# Substitutions in a minibinder against a NifU N-terminal domain

A proline marks the point where an exposed strand of the target turns into a loop, at one end of a site bordered by charged side chains. The target is the NIF system FeS cluster assembly NifU N-terminal domain-containing protein from the Microgenomates group, possibly represented here by a single domain. All structures and outcomes below were computed, and none was measured in an assay.

Target sequence: MDLYKELLIDHWKNPRNFKRLKRATSRVKLVNPLCGDKMTLELKVENGEIADVGFSGTGCIISQAAGSLLTEEVRKLKKLDKICKIDEKEYFKILGTNVVPGRKKCALLAYQALKKALEGNGRQNT

Starting binder, 77 residues: QSLAEKGIAEIKKRAEKLKKKGKIKNIDVEFDVKDGKLYAAVSYYYNEYNGEDDEEVEEFDDFVDDTVDEIYDAYNQ

Here is the predicted structure of the unmutated complex.
């Protein structure tokens, strides 16, 4: 059994941080034209650290599992300085696999939502 | 005018009202249609608002979700 497949199925069926926040700092609503996925991502930021994170929405296995994996990593990293350094290469390491070329845009939905949710959080463009 | 243009304009109008009241900031609306499919992203920050007991902000959150979903469903069936 491919470890990549087992990890994605687990995070799809048991998504971590799949919730709306009561006290968010920022909110992003995003839709992806290629896979029909809809995602809302919310962050609570306090003193340069993530105090809480949530995502919600509907979508394919890849986008939902990615939301679970990414928000779990965001919570582990905690510090905005580290989280803001996540580029696409690091993001796909967090997903634990090479996503097939035709599925990259589905996988990137959560990453794009995170990047937008971090914009304007007191940082200059990087 | 298309449904998307009207919906986006209303999101921006309501966002501007909340921004002037000091309830939200850093509103960004991205909208693009390629090959009949919609890409849309709406993001904003809450000013000192922590998600409790502000009915106007909660109504705006819902309006954004509903409007983006309606536009998306119309374009991406």
């Amino acid at each position: 059994m491919d470890l990549y497949k087992e990890l994605l199925i687990d995070h799809w069926k048991n998504p971590r941080n799949f919730k709306r926040l009561k006290r968010a700092t920022s909110r992003v609503k995003l839709v992806n034209p290629l896979c029909g996925d809809k995602m809302t991502l919310e962050l609570k930021v306090e003193n340069g650290e993530i105090a809480d994170v949530g995502f919600s929405g509907t979508g394919c296995i890849i986008s939902q599992a990615a939301g679970s994996l990414l928000t779990e990593e965001v919570r582990k990293l905690k510090k905005l300085d580290k989280i803001c350094k996540i580029d696409e290469k690091e993001y796909f390491k967090i997903l634990g696999t090479n996503v097939v070329p035709g599925r990259k845009k589905c996988a990137l939905l959560a990453y794009q939502a995170l990047k937008k949710a971090l914009e304007g959080n007191g940082r200059q463009n990087t | 005018q298309s449904l998307a243009e009207k919906g986006i304009a209303e999101i921006k109008k309501r966002a501007e009202k909340l921004k002037k009241k000091g309830k939200i900031k850093n509103i960004d609306v991205e909208f693009d249609v390629k090959d009949g499919k919609l890409y849309a992203a709406v993001s904003y920050y809450y000013n000192e608002y922590n998600g409790e007991d502000d009915e106007e902000v909660e109504e705006f959150d819902d309006f954004v979700d509903d409007t983006v979903d309606e536009i998306y469903d119309a374009y991406n069936q």

In the starting model, the binder's second strand paired with target residues T25 to V31. Its second helix lay against the same stretch, while its first strand reached target K116. Each design was compared with the parent sequence, meaning the best found up to that point.

## L38→I

L38, on the binder's second strand, rested against target V31. In the L38→I variant, predicted recognition of the target was intact. Isoleucine only grazed target V31 and P33, while binder Y72 gained contact with that proline. The similar hydrophobic side chains appeared interchangeable, and leucine was kept.

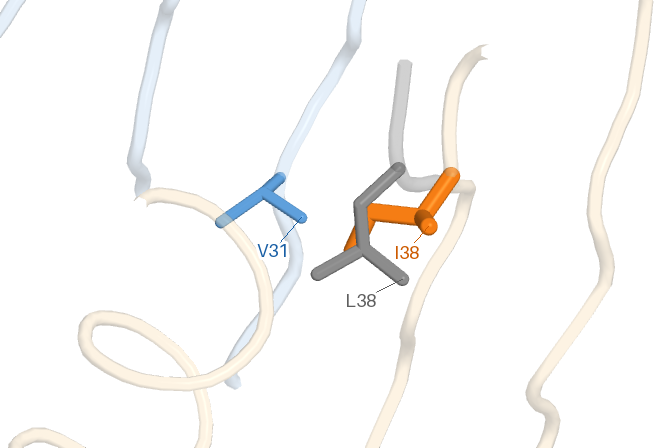
L38→I beside target V31, with the old side chain gray, the new one orange and target residues blue. Here and below, any dashes link polar atoms that lie close in one sampled model; the text follows the consensus of the predictions, so the two can differ.

## N50→E

The binder's loop residue N50 had no lasting contact with the target. The substitution seemed to leave predicted affinity where it was. Glutamate also stayed clear of the target, and although binder D53 gained a salt bridge to target K22, the parent sequence stood.

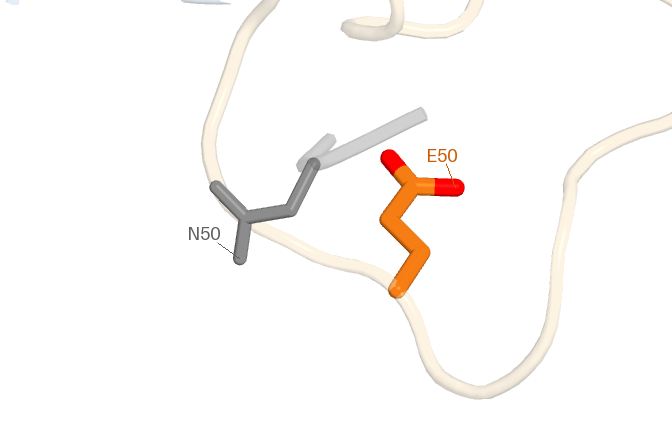
N50→E, with the old binder laid onto the new pose and no target residue near enough to draw.

## E52→D

E52, in the same loop, brushed target R23. When the binder was modified through E52→D, its computed affinity held steady. Aspartate brushed target K22 instead, apparently trading one marginal contact for another, and was not retained.

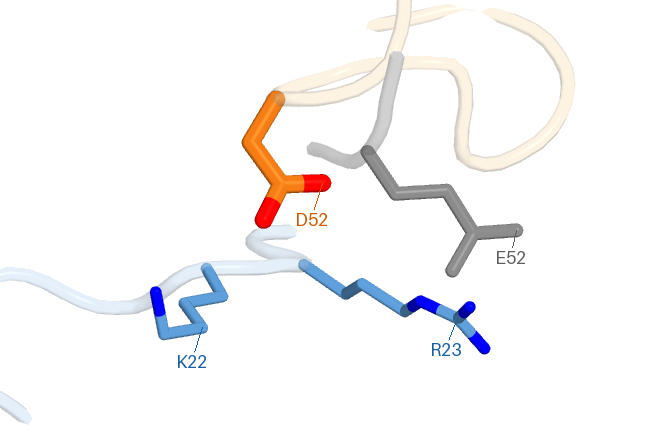
E52→D with target K22 and R23.

## D28→K

On the binder's first strand, D28 formed a salt bridge with target K116. In the D28→K variant, predicted recognition was better. Lysine bridged to target E119 instead. Because binder E30 already paired with target K116, the charge reversal probably gave each of these target residues its own partner. This design became the parent sequence.

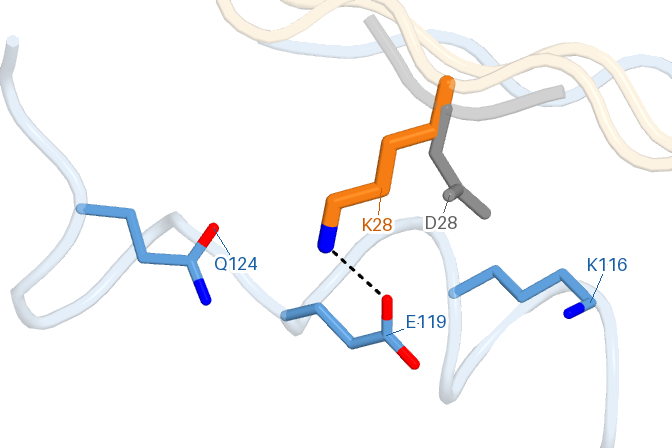
D28→K with target K116, E119 and Q124.

## A40→E

Binder A40 joined the strand pairing through a backbone hydrogen bond to target V31. A40→E appeared to leave modelled affinity lower. The bond survived and the binder's second helix gained salt bridges, but binder Y39, Y45 and Y46 each lost some packing. A larger, charged side chain may have fitted poorly beside the hydrophobic valine, and alanine remained.

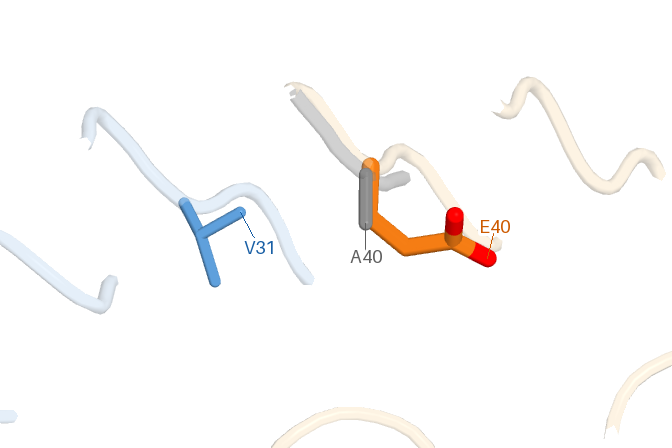
A40→E beside target V31.

## Y72→W

Y72, on the binder's second helix, lay against target V31, P33, G36 and K38 and hydrogen-bonded to the G36 backbone. With Y72→W, predicted affinity fell. Tryptophan covered the same patch and reached target N32, but the hydrogen bond was lost, as was binder V68's contact with target V31. The missing hydroxyl or the larger ring could have been responsible. Tyrosine was kept.

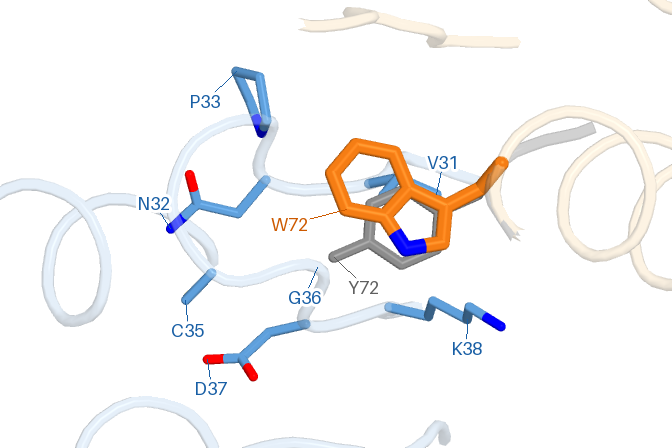
Y72→W with target V31 to P33 and C35 to K38.

## A41→V + D62→E

A41, on the binder's second strand, touched target K116, and D62, on its second helix, formed a salt bridge with target R20. In this variant, predicted recognition was far poorer. Valine added contact with target L30, but E62 had no stable partner, and the bridge from binder K28 to target E119 disappeared. Crowding at position 41 and the lost bridges were both plausible causes. Neither substitution was kept.

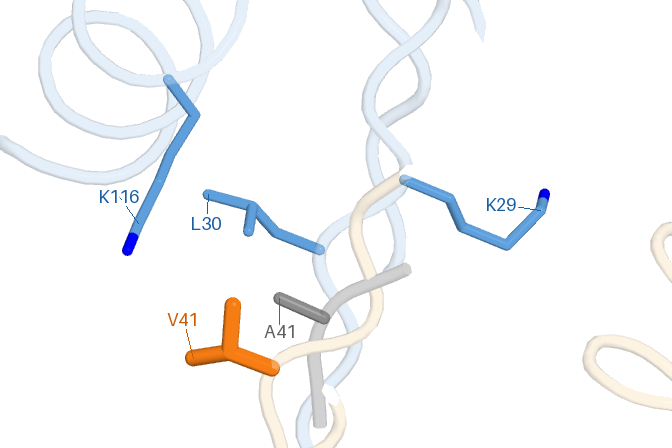
A41→V with target K29, L30 and K116.

## E30→Y

Binder E30 supplied the first strand's remaining salt bridge to target K116. E30→Y seemed to leave expected affinity unchanged. Tyrosine made no persistent target contact, suggesting that this bridge contributed little, as is common for exposed ion pairs. The parent sequence stood.

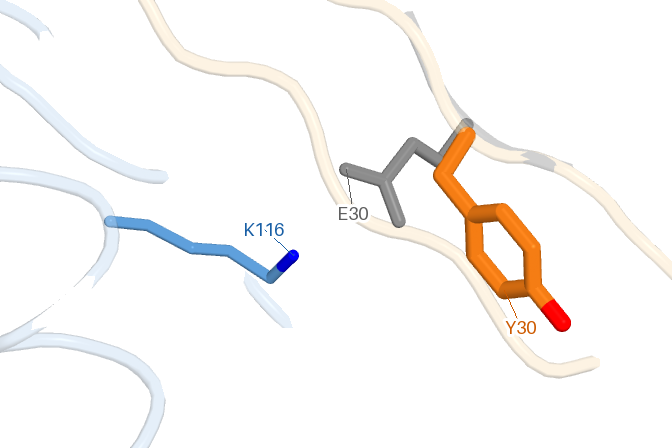
E30→Y near target K116.

## K28→D + V42→E

Binder K28 paired with target E119, while binder V42 made a backbone hydrogen bond to target K29. With these substitutions, computed affinity fell sharply. The binder shifted, D28 found no partner, and E42 only skimmed target R27 to K29. Backbone bonds to target T25, K29 and V31 were lost. Reversing the earlier gain probably cost something, and a charge within the paired strand may have compounded it. Both substitutions were discarded.

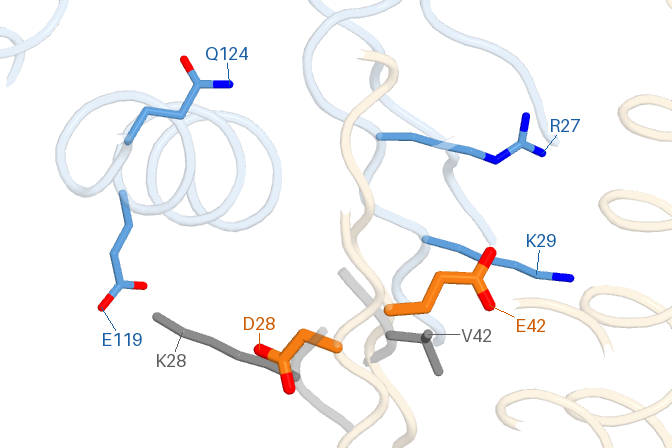
K28→D + V42→E with target R27, K29, E119 and Q124.

## Y72→L

Binder Y72 still spanned target V31 to K38, hydrogen-bonding to the G36 backbone. In the Y72→L variant, predicted recognition was poorer. Leucine touched target V31, G36 and K38 but lost both P33 and the hydrogen bond. Since larger and smaller hydrophobic replacements had both fared worse, tyrosine's shape and hydroxyl seemed to suit this patch, and it remained.

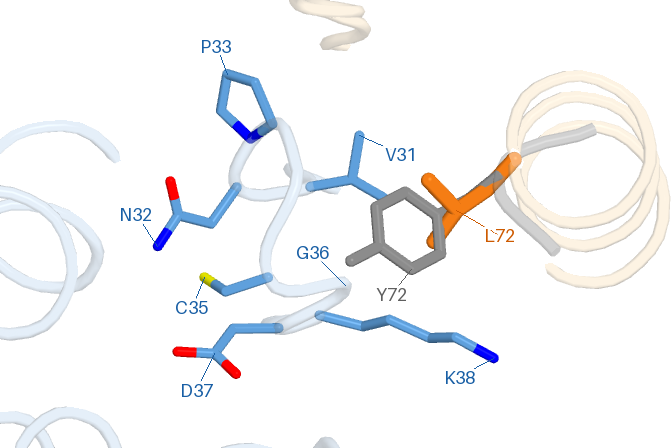
Y72→L with target V31 to P33 and C35 to K38.

## V42→F + Y72→R

Binder V42 paired with the backbone of target K29, and binder Y72 covered the patch around target P33. This combination appeared to leave predicted affinity much lower. In a shifted pose, F42 lost the backbone bond and barely reached target R27, while R72 kept only target V31 and P33. Bulk in the strand or a positive charge near target K38 could each have contributed. Neither was carried forward.

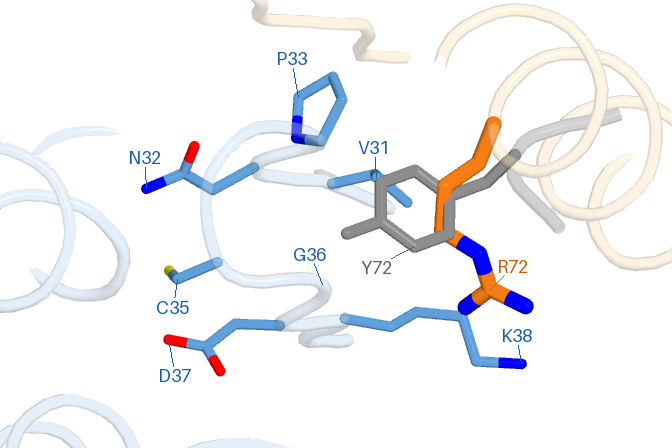
Y72→R with target V31 to P33 and C35 to K38.

## A41→R + Y72→W

Binder A41 sat against target K116, and binder Y72 against the proline end of the site. When both were replaced, modelled affinity dropped steeply. No reliable pose emerged, so contacts could not be assigned. Y72→W alone had been less damaging, which implicated arginine, a long cation placed beside a target lysine. The parent sequence was retained.

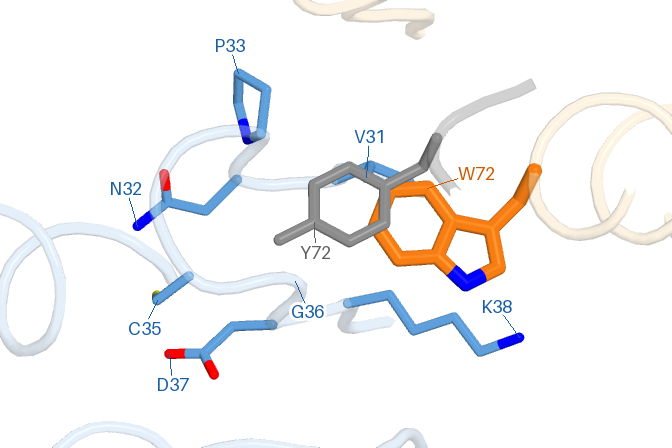
Y72→W with target V31 to P33 and C35 to K38.

## Y44→M

Y44, on the binder's second strand, lay against target R27 and bonded to it through both backbone and side chain. In the Y44→M variant, predicted recognition was better. Methionine preserved the backbone bond and the packing, binder D61 gained a salt bridge to target R27, and binder Y45 bonded to the target K116 backbone. The flexible side chain may have let the arginine settle against the binder's acidic helix. This became the parent sequence.

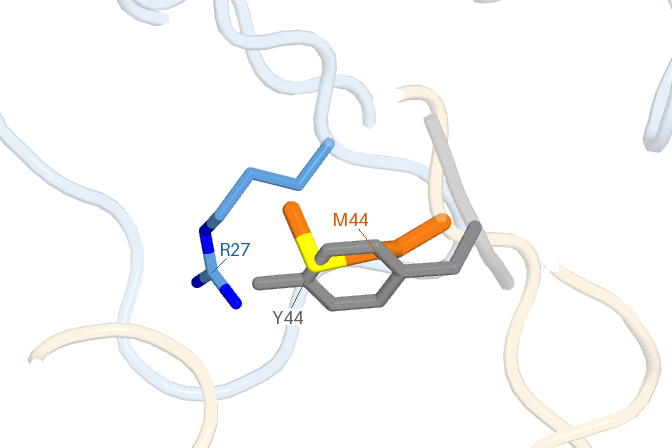
Y44→M beside target R27.

## K6→Q + M44→F

K6, on the binder's first helix, had no regular target contact, whereas binder M44 paired with target R27. The two substitutions seemed to leave computed affinity far lower. Q6 remained uninvolved, but F44 bonded to the backbone of target K29, and binder A40 lost its bond to target V31, suggesting that the strands had slipped out of register. Position 44 was the likelier cause, though it was not isolated, and tyrosine had held the register despite a similar ring. Neither was kept.

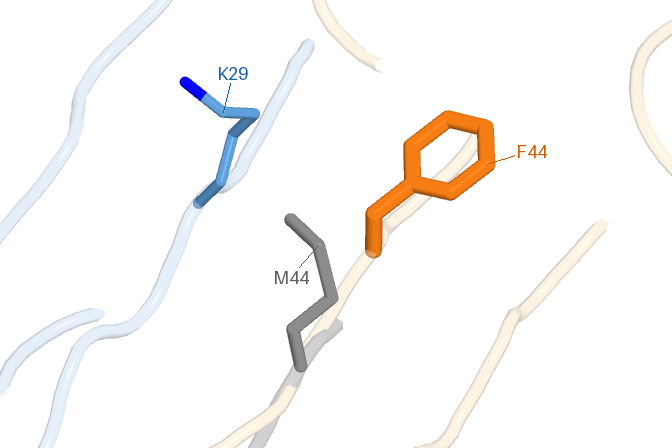
M44→F with target K29, the old binder laid onto the new pose.

## L38→F + E48→P

In the parent sequence, binder L38 lightly touched target V31 and P33, and the binder's loop residue E48 grazed target A24 and T25. With L38→F + E48→P, predicted affinity rose. Phenylalanine settled against target V31, and binder N76 and D65 gained contacts with target P33 and K29, respectively, although binder D61 lost its bridge to target R27. P48 made no lasting contact but may have stiffened the loop. The two effects could not be separated, and both substitutions entered the parent sequence.

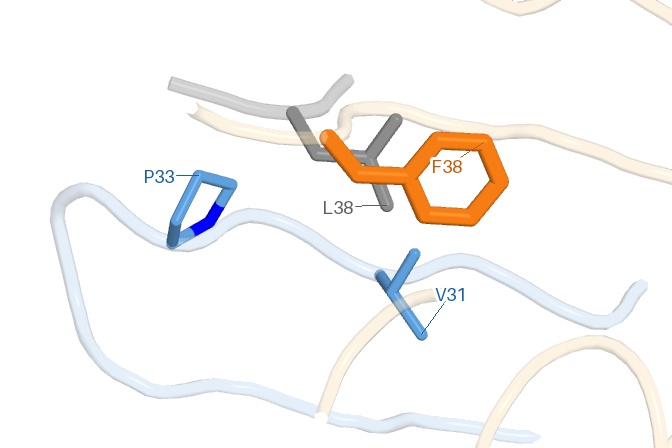
L38→F with target V31 and P33.

## D69→F

D69, on the binder's second helix, formed a salt bridge with target K29 and touched target K38. In the D69→F variant, predicted recognition was poorer. Phenylalanine lay against target V31 and K38, but the bridge was gone, and binder M44 and D65 lost interactions with target R27. An acid probably suited this position between lysines better than a ring did, so aspartate stayed.

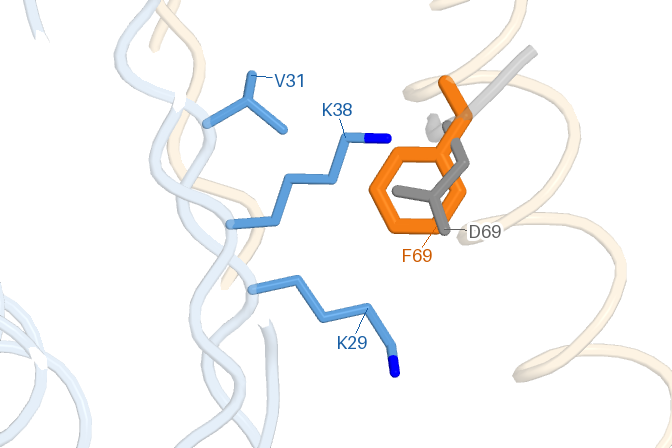
D69→F with target K29, V31 and K38.

## What the target asks of a binder

The best design carried D28→K, L38→F, Y44→M and E48→P. It was predicted to bind far better than the starting sequence, with a confidently modelled interface.

Final sequence: QSLAEKGIAEIKKRAEKLKKKGKIKNIKVEFDVKDGKFYAAVSMYYNPYNGEDDEEVEEFDDFVDDTVDEIYDAYNQ

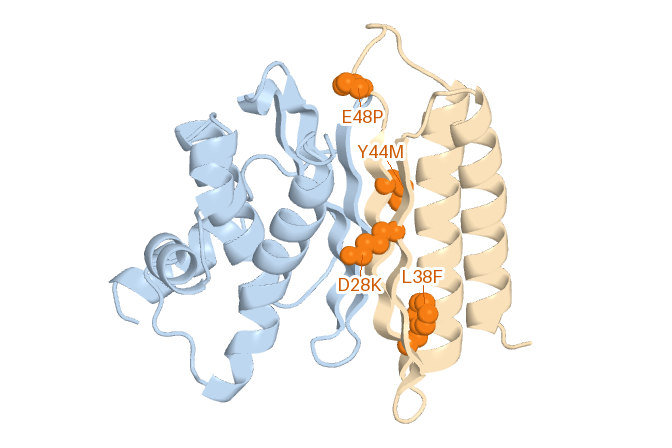
The final complex, with the target pale blue, the binder pale orange and side chains differing from the start as orange spheres.

The predictions favored a paired strand in which binder positions 40, 42, 44 and 46 bonded to the backbones of target V31, K29, R27 and T25. The best models kept alanine at 40 and 41, valine at 42 and flexible methionine at 44. Near target V31 and P33, they favored tyrosine at binder position 72 and a hydrophobic residue at 38, with phenylalanine accompanied by proline at 48.

The preferred charges complemented the target: lysine at binder position 28 for target E119, and aspartates at 62, 65, 69 and 73 facing target R20, R27, K29 and K38. Binder positions 30, 50 and 52 tolerated the substitutions tried. The predictions argued against replacing Y72, exchanging D69 for a hydrophobic ring, or placing larger or charged side chains at 40 to 42, although the evidence at 41 and 42 came only from combined substitutions.